# Side-chain changes in a minibinder against a bacterial retroviral aspartyl protease

The starting design was a 90-residue minibinder that laid its second and third helices against the target, a bacterial retroviral aspartyl protease or possibly one domain of it. All structures and binding outcomes described here were computed predictions, not measurements.

Target sequence: MGTFHVKFTIRNPANPERSLHLEGLVDSGAHFTQVPMTLLEQIGLIPFGTRRVQYADGTVISKPVASAEIQIGDEVTPTVILCGGPSDLILLGAFTLEGLNLGVDPVRKTLVPLIAPQA

Starting binder sequence: SEIRLIRAVFRQNLEKAKEDLLGLDEDVLRQNLFRLMIETLAELVAAGLIDRGASPEEIYRRHRPEIAEILEEGVEQIGRYRREREAAAQ

Structure prediction before any mutation:
Amino acid sequence: MGTFHVKFTIRNPANPERSLHLEGLVDSGAHFTQVPMTLLEQIGLIPFGTRRVQYADGTVISKPVASAEIQIGDEVTPTVILCGGPSDLILLGAFTLEGLNLGVDPVRKTLVPLIAPQA
Amino acid sequence: SEIRLIRAVFRQNLEKAKEDLLGLDEDVLRQNLFRLMIETLAELVAAGLIDRGASPEEIYRRHRPEIAEILEEGVEQIGRYRREREAAAQ
Repeated sequence: MGTFHVKFTIRNPANPERSLHLEGLVDSGAHFTQVPMTLLEQIGLIPFGTRRVQYADGTVISKPVASAEIQIGDEVTPTVILCGGPSDLILLGAFTLEGLNLGVDPVRKTLVPLIAPQA
Repeated sequence: SEIRLIRAVFRQNLEKAKEDLLGLDEDVLRQNLFRLMIETLAELVAAGLIDRGASPEEIYRRHRPEIAEILEEGVEQIGRYRREREAAAQ
């Protein structure tokens, strides 16, 4: 019940006019943002390497990765994107949300600003 | 200033990486330079040379237009290196 969708813009840093407006699932189990490769190709993102990822069933696979700029509201961050297959979900991962200084309120199903503790 | 430090260290890192970047077409080059910039910001944060408690992503946001200019300078630097290598390969 703590999952929900969020609208975001993904942008090619080499050509910022090449962008997509997408909706991604926020799920506490995803570290990396993931976007199907066919969508990344539409905006010209080119993988630079691979990352090994492990699924809940213990399976480990290597996925291509690209760098992109992601924007939610007025906030923008550079982030690493897992290049997904055609049936993979669009996921907004924890590393991207952290880069935007955003946390998750699972009860309200919304993103909230991270508040840094101060002594 | 912070942006002068970012430019200087990025140029050093680009110089170290230039052989790996030489054969890339422009779109691939620009995306690799973007990645190298983010690594440069992370390096500066880890070394304490930008000691304001900021993350690399926050520094990127703060200086986004200036970083875009530095990345264009990087494209020019690789172009100059490519021409130098071509002249030396006769």

On binder helix 2, Phe34 rested against target Pro13, Ser67, Ala68 and Pro78, while Gln31 hydrogen-bonded to the backbone of a target loop. Binder Arg30, Arg35 and Ile38 met target Ala14, Phe48 and Pro78, respectively. On helix 3, Tyr60 and Arg64 engaged target Glu69, Arg61 paired with target Glu75, and Glu57 lay against target Pro78 and Gly99.

Each variant was built on and compared with the current lead, initially the starting design. All changes refer to binder residues.

## 1. p.Arg35Leu

The p.Arg35Leu variant was far inferior by the score. Arg35 had leaned on target Phe48, and with leucine the binder could not be placed reliably. Arginine's reach and flat, charged tip may suit that aromatic ring better than a short hydrophobic branch.

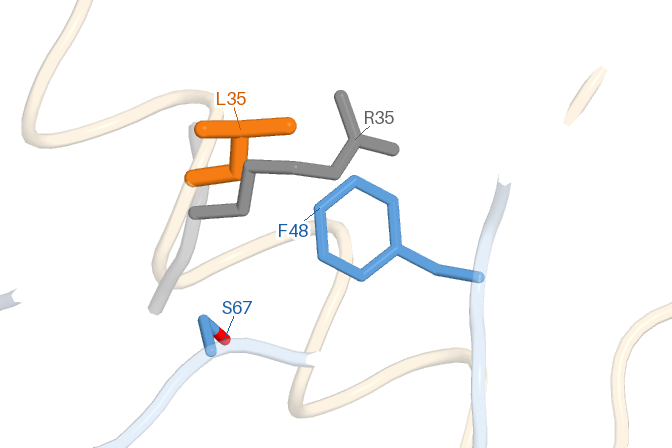
Binder p.Arg35Leu near target Phe48 and Ser67, with the old side chain gray, the new one orange and target residues blue. Only one of the repeated predictions is pictured each time, with dashes for its possible hydrogen bonds; the discussion ignores those that don't recur across predictions.

## 2. p.Arg61Val

With p.Arg61Val, the design came out far behind in the prediction. Valine still touched target Val76 but lost the salt bridge to Glu75 and the hydrogen bonds to the Val76 and Gly99 backbone. Binder Phe34 also parted from target Ala68, and binder Glu57 from target Gly99. Packing alone apparently could not replace arginine's polar bonds.

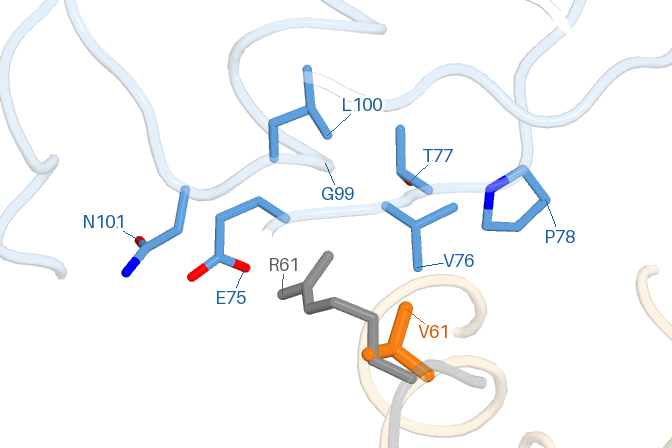
Binder p.Arg61Val with target residues including Glu75, Val76 and Gly99.

## 3. p.Asp27His + p.Arg61Trp

The combination p.Asp27His + p.Arg61Trp was predicted to be very harmful. No dependable binding arrangement emerged. Asp27 had only grazed target Ala14, so losing Arg61's bonds to target Glu75 and the backbone seemed the likelier cause, although the changes were not separated.

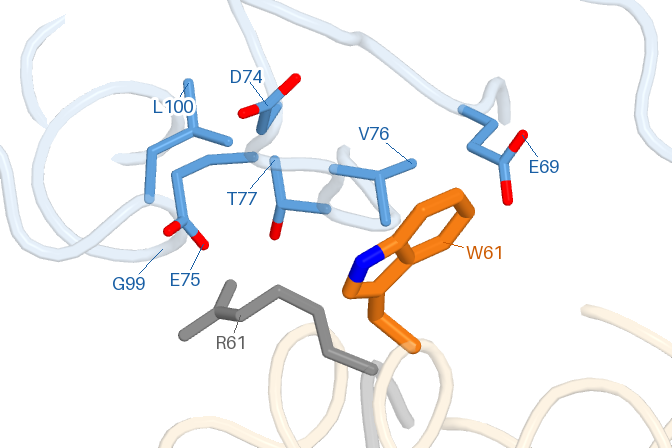
Binder p.Arg61Trp overlaid on the earlier design's pose, near target Glu75, Val76 and Gly99.

## 4. p.Gln31Glu

By the score, p.Gln31Glu was greatly inferior. Gln31 had hydrogen-bonded to the backbone of target Gly44 and Ile46, and the variant's position was uncertain. Glutamate has nearly the same shape but cannot donate a hydrogen bond, and its charge may clash with backbone carbonyls.

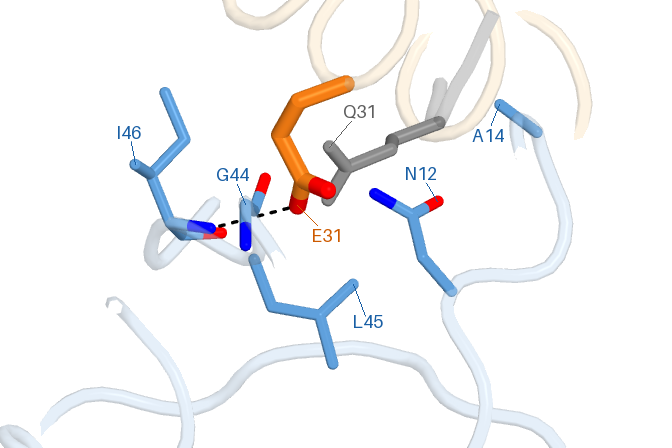
Binder p.Gln31Glu beside target Gly44, Leu45 and Ile46.

## 5. p.Phe34Leu

The prediction put p.Phe34Leu far behind the current lead. Phe34 had spanned target Pro13, Ser67, Ala68 and Pro78, whereas leucine gave no convincing complex. Aromatic rings stack well against prolines, and a smaller aliphatic group probably could not cover this patch.

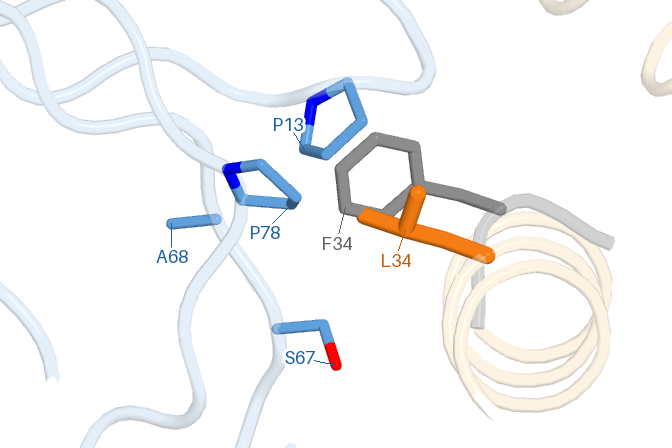
Binder p.Phe34Leu among target Pro13, Ser67, Ala68 and Pro78.

## 6. p.Phe34Lys + p.Glu57Asp

Together, p.Phe34Lys + p.Glu57Asp were predicted to be severely harmful. The binder's placement became unreliable. Lysine put a charge where the ring had met the target prolines, and aspartate shortened a side chain that had reached target Pro78 and Gly99. Either could have contributed.

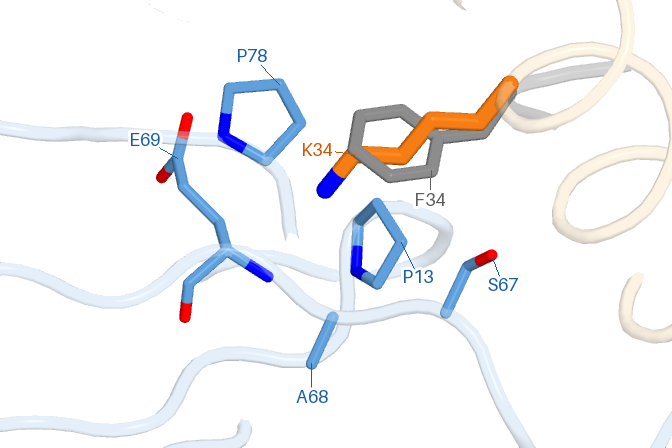
Binder p.Phe34Lys superimposed on the earlier design's pose, near target Pro13, Ser67 and Pro78.

## 7. p.Gln31His + p.Arg64Gln

The p.Gln31His + p.Arg64Gln variant proved far inferior by the score. It had no well-defined docking position. Histidine may have missed the target backbone at Gly44 and Ile46. Glutamine at 64 removed a positive charge near target Arg11, but also the charge that had paired with target Glu69.

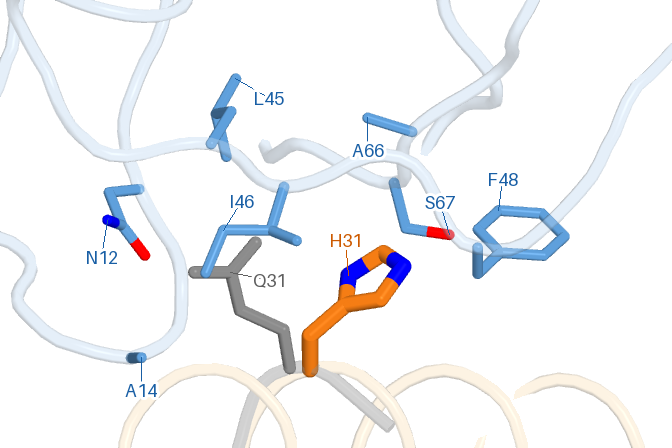
Binder p.Gln31His overlaid on the earlier design's pose, beside target Leu45 and Ile46.

## 8. p.Phe34Leu + p.Glu58Asn

Pairing p.Phe34Leu + p.Glu58Asn left the design far behind in the prediction. The complex was again uncertain. Glu58 had merely brushed target Asn101, and replacing it did not rescue the leucine, which had already caused a large setback alone.

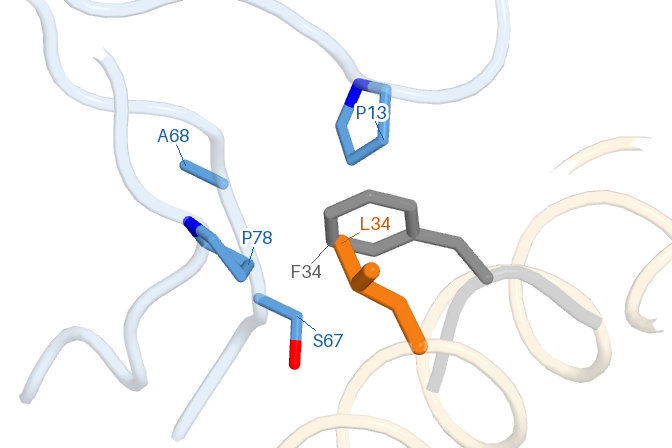
Binder p.Phe34Leu with target Pro13, Ser67, Ala68 and Pro78.

## 9. p.Arg35Tyr + p.Arg61Phe

The changes p.Arg35Tyr + p.Arg61Phe were predicted to be highly harmful. No trustworthy placement was found. Tyrosine might in principle stack on target Phe48, but phenylalanine could not supply Arg61's salt bridge or hydrogen bonds, a deficit shared with valine and tryptophan. The separate effects remained unknown.

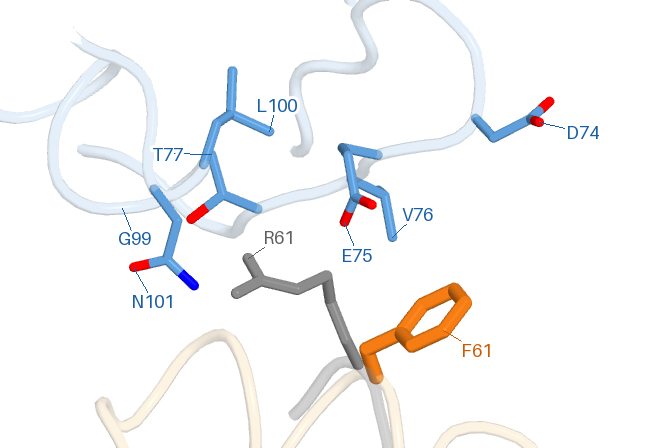
Binder p.Arg61Phe laid over the earlier design's pose, near target Glu75, Val76 and Gly99.

## 10. p.Arg7Asn + p.Val28Ala

The p.Arg7Asn + p.Val28Ala variant came out ahead in the prediction and became the current lead, so both changes were carried forward. Position 7, on helix 1, had no consistent target contact with either residue, and position 28 only skimmed target Ile46 before and after. The contacts did not explain the gain, and neither change could be credited alone.

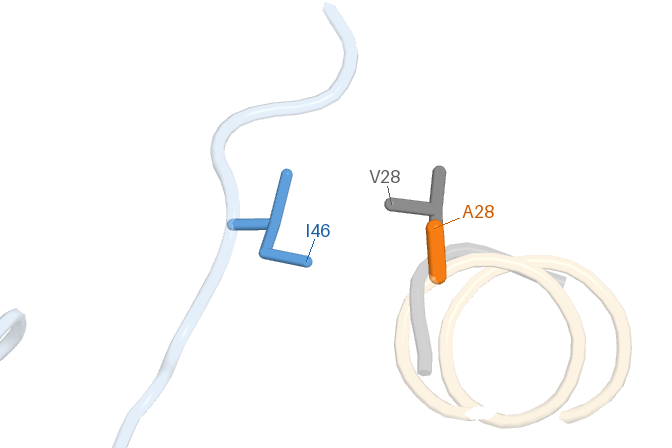
Binder p.Val28Ala beside target Ile46.

## 11. p.Arg35Asn + p.Ile38Phe

Against the new lead, p.Arg35Asn + p.Ile38Phe was far inferior by the score. Its binding mode was unresolved. Asparagine may have been too short to reach target Phe48, or phenylalanine too bulky where Ile38 had fitted against target Pro78.

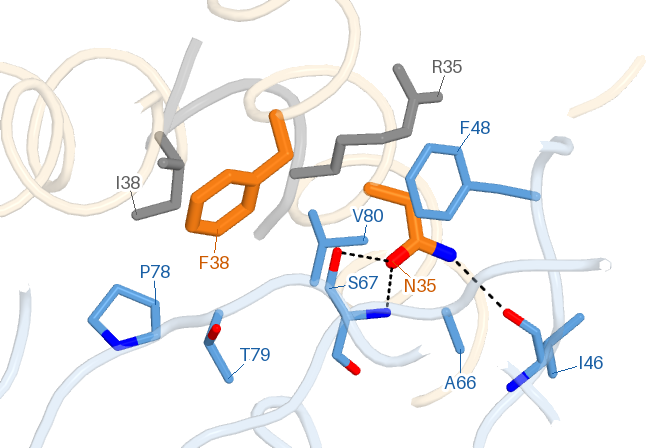
Binder p.Arg35Asn + p.Ile38Phe with target residues including Phe48 and Pro78.

## 12. p.Ala28Trp

Introducing p.Ala28Trp was predicted to be very harmful. Alanine had made only glancing contact with target Ile46, and tryptophan left the binder without a credible position. A site that accepted valine and alanine perhaps lacked room for an indole ring.

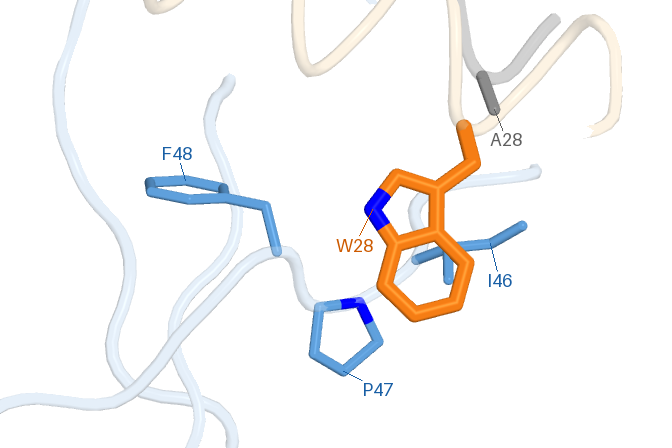
Binder p.Ala28Trp near target Ile46, Pro47 and Phe48.

## 13. p.Glu57Leu

The p.Glu57Leu variant fell far behind in the prediction. Glu57 had rested on target Pro78 and Gly99 without a specific polar bond, yet a hydrophobic replacement could not be docked with confidence. Those contacts offered no clear explanation.

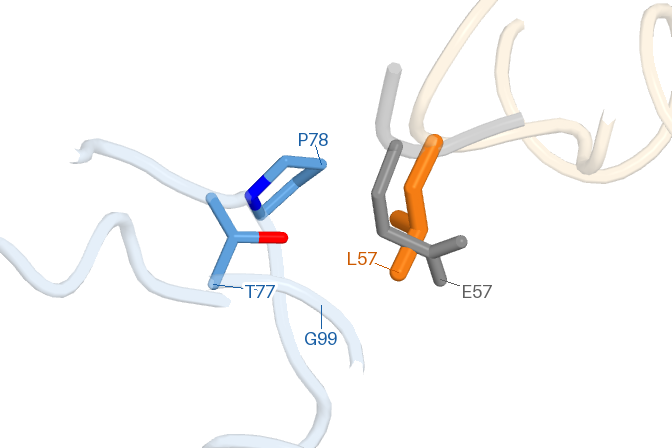
Binder p.Glu57Leu beside target Thr77, Pro78 and Gly99.

## 14. p.Tyr60Phe

By the score, p.Tyr60Phe was far inferior to the current lead. Tyr60 had lain against target Glu69 and Pro78 and hydrogen-bonded to Glu69. Removing just the hydroxyl made the complex uncertain, suggesting that this bond mattered beyond the ring's packing.

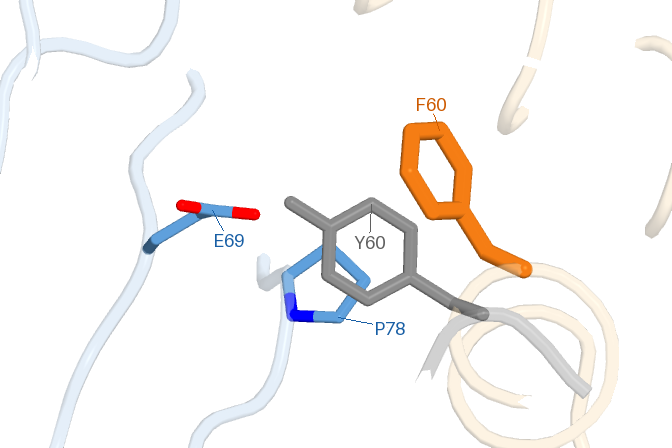
Binder p.Tyr60Phe with target Glu69 and Pro78.

## 15. p.Arg64Phe

The change p.Arg64Phe was predicted to be strongly harmful. Arg64 had touched target Val76 and formed a salt bridge with Glu69, and the variant lacked a reliable placement. That attraction probably outweighed any repulsion from nearby target Arg11.

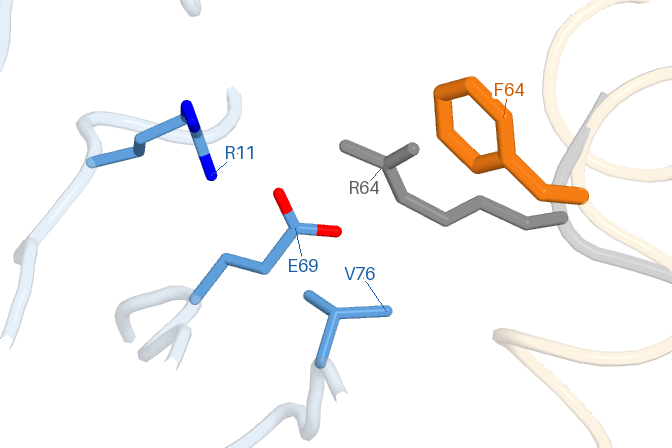
Binder p.Arg64Phe superimposed on the earlier design's pose, with target Arg11, Glu69 and Val76.

## 16. p.Arg30Tyr

The p.Arg30Tyr variant was superior by the score and was carried forward as the current lead. Arginine had packed only against target Ala14, whereas tyrosine covered Pro13 as well. Binder Phe34 also gained contact with target Glu69. The aromatic face plausibly matched this nonpolar stretch of loop better than a flexible, charged chain.

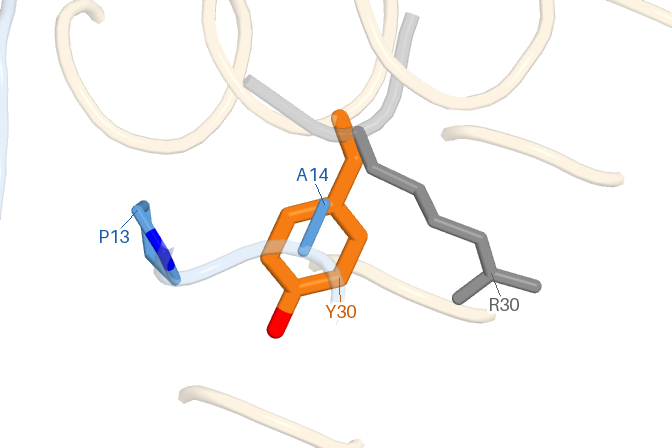
Binder p.Arg30Tyr beside target Pro13 and Ala14.

## 17. p.Glu57Val + p.Glu58Ile

With p.Glu57Val + p.Glu58Ile, the design came out far behind in the prediction. Valine kept the contacts with target Pro78 and Gly99 and added Thr77. However, Glu58 had hydrogen-bonded to target Asn101 in the current lead, and isoleucine made no lasting contact. Binder Arg61 also lost its bond to the target Val76 backbone. The extra packing seemingly did not offset these polar losses.

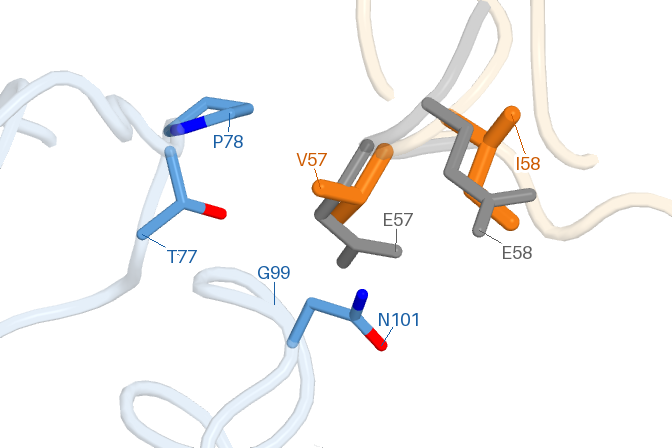
Binder p.Glu57Val + p.Glu58Ile with target Thr77, Pro78, Gly99 and Asn101.

## 18. p.Phe34Ile

The p.Phe34Ile change was predicted to be severely harmful. The ring had contacted target Pro13, Ser67, Ala68, Glu69 and Pro78, while isoleucine yielded no dependable complex. As with leucine, hydrophobicity without a broad, flat face appeared insufficient.

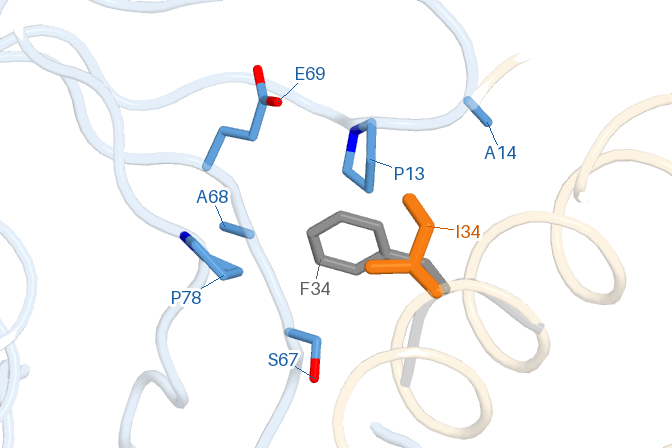
Binder p.Phe34Ile overlaid on the earlier design's pose, near target Pro13, Ser67, Ala68 and Pro78.

## 19. p.Glu58Met + p.Arg64Ala

The p.Glu58Met + p.Arg64Ala variant was greatly inferior by the score. Its position on the target was undetermined. The changes replaced the hydrogen-bond partner of target Asn101 and the salt-bridge partner of target Glu69, and either loss may have contributed.

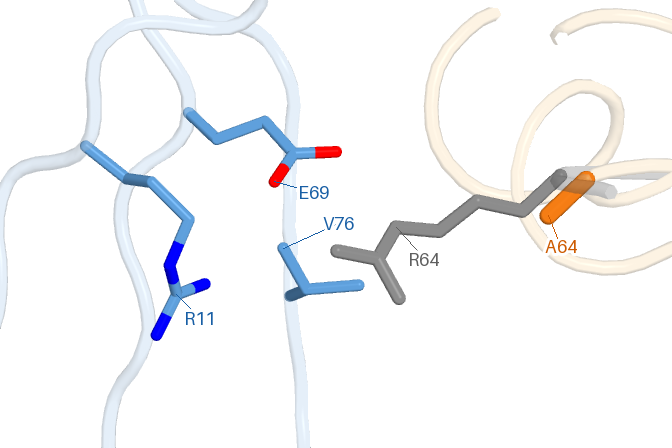
Binder p.Arg64Ala laid over the earlier design's pose, with target Arg11, Glu69 and Val76.

## The best design and what the target favored

The best design, from variant 16, carried p.Arg7Asn + p.Val28Ala + p.Arg30Tyr. It came out far ahead of the start in the prediction, with a confidently modelled interface that also included a salt bridge from binder Asp27 to target Arg18.

Final binder sequence: SEIRLINAVFRQNLEKAKEDLLGLDEDALYQNLFRLMIETLAELVAAGLIDRGASPEEIYRRHRPEIAEILEEGVEQIGRYRREREAAAQ

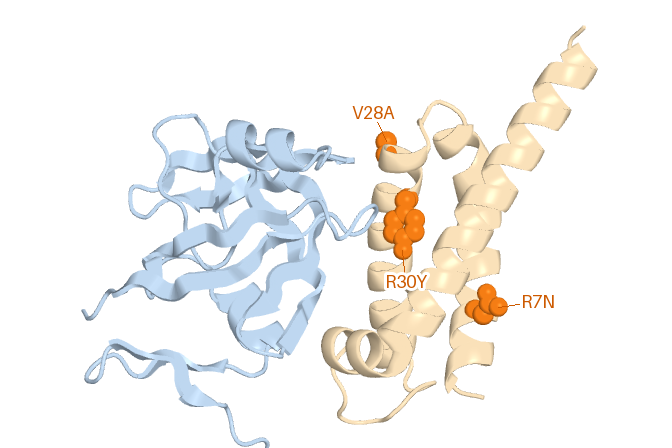
The whole final complex, with the target pale blue, the binder pale orange and side chains differing from the start as orange spheres.

On binder helix 2, the predictions favored aromatic rings against the target's prolines: Phe34 meeting Pro13 and Pro78, and Tyr30 covering Pro13 and Ala14. They also favored glutamine's amide at 31 for the target loop backbone, arginine at 35 against target Phe48, and a small residue at 28.

On helix 3, they favored polar partners: Tyr60's hydroxyl and Arg64's charge for target Glu69, and Arg61 for target Glu75 and the nearby backbone. Glutamate remained preferred at 57. Binder Ile38 and Glu58 were also retained, though neither was changed alone.

The predictions argued against aliphatic replacements at 34, an acid at 31, bulk at 28, and trading the polar side chains on the binding face of helix 3 for hydrophobic ones.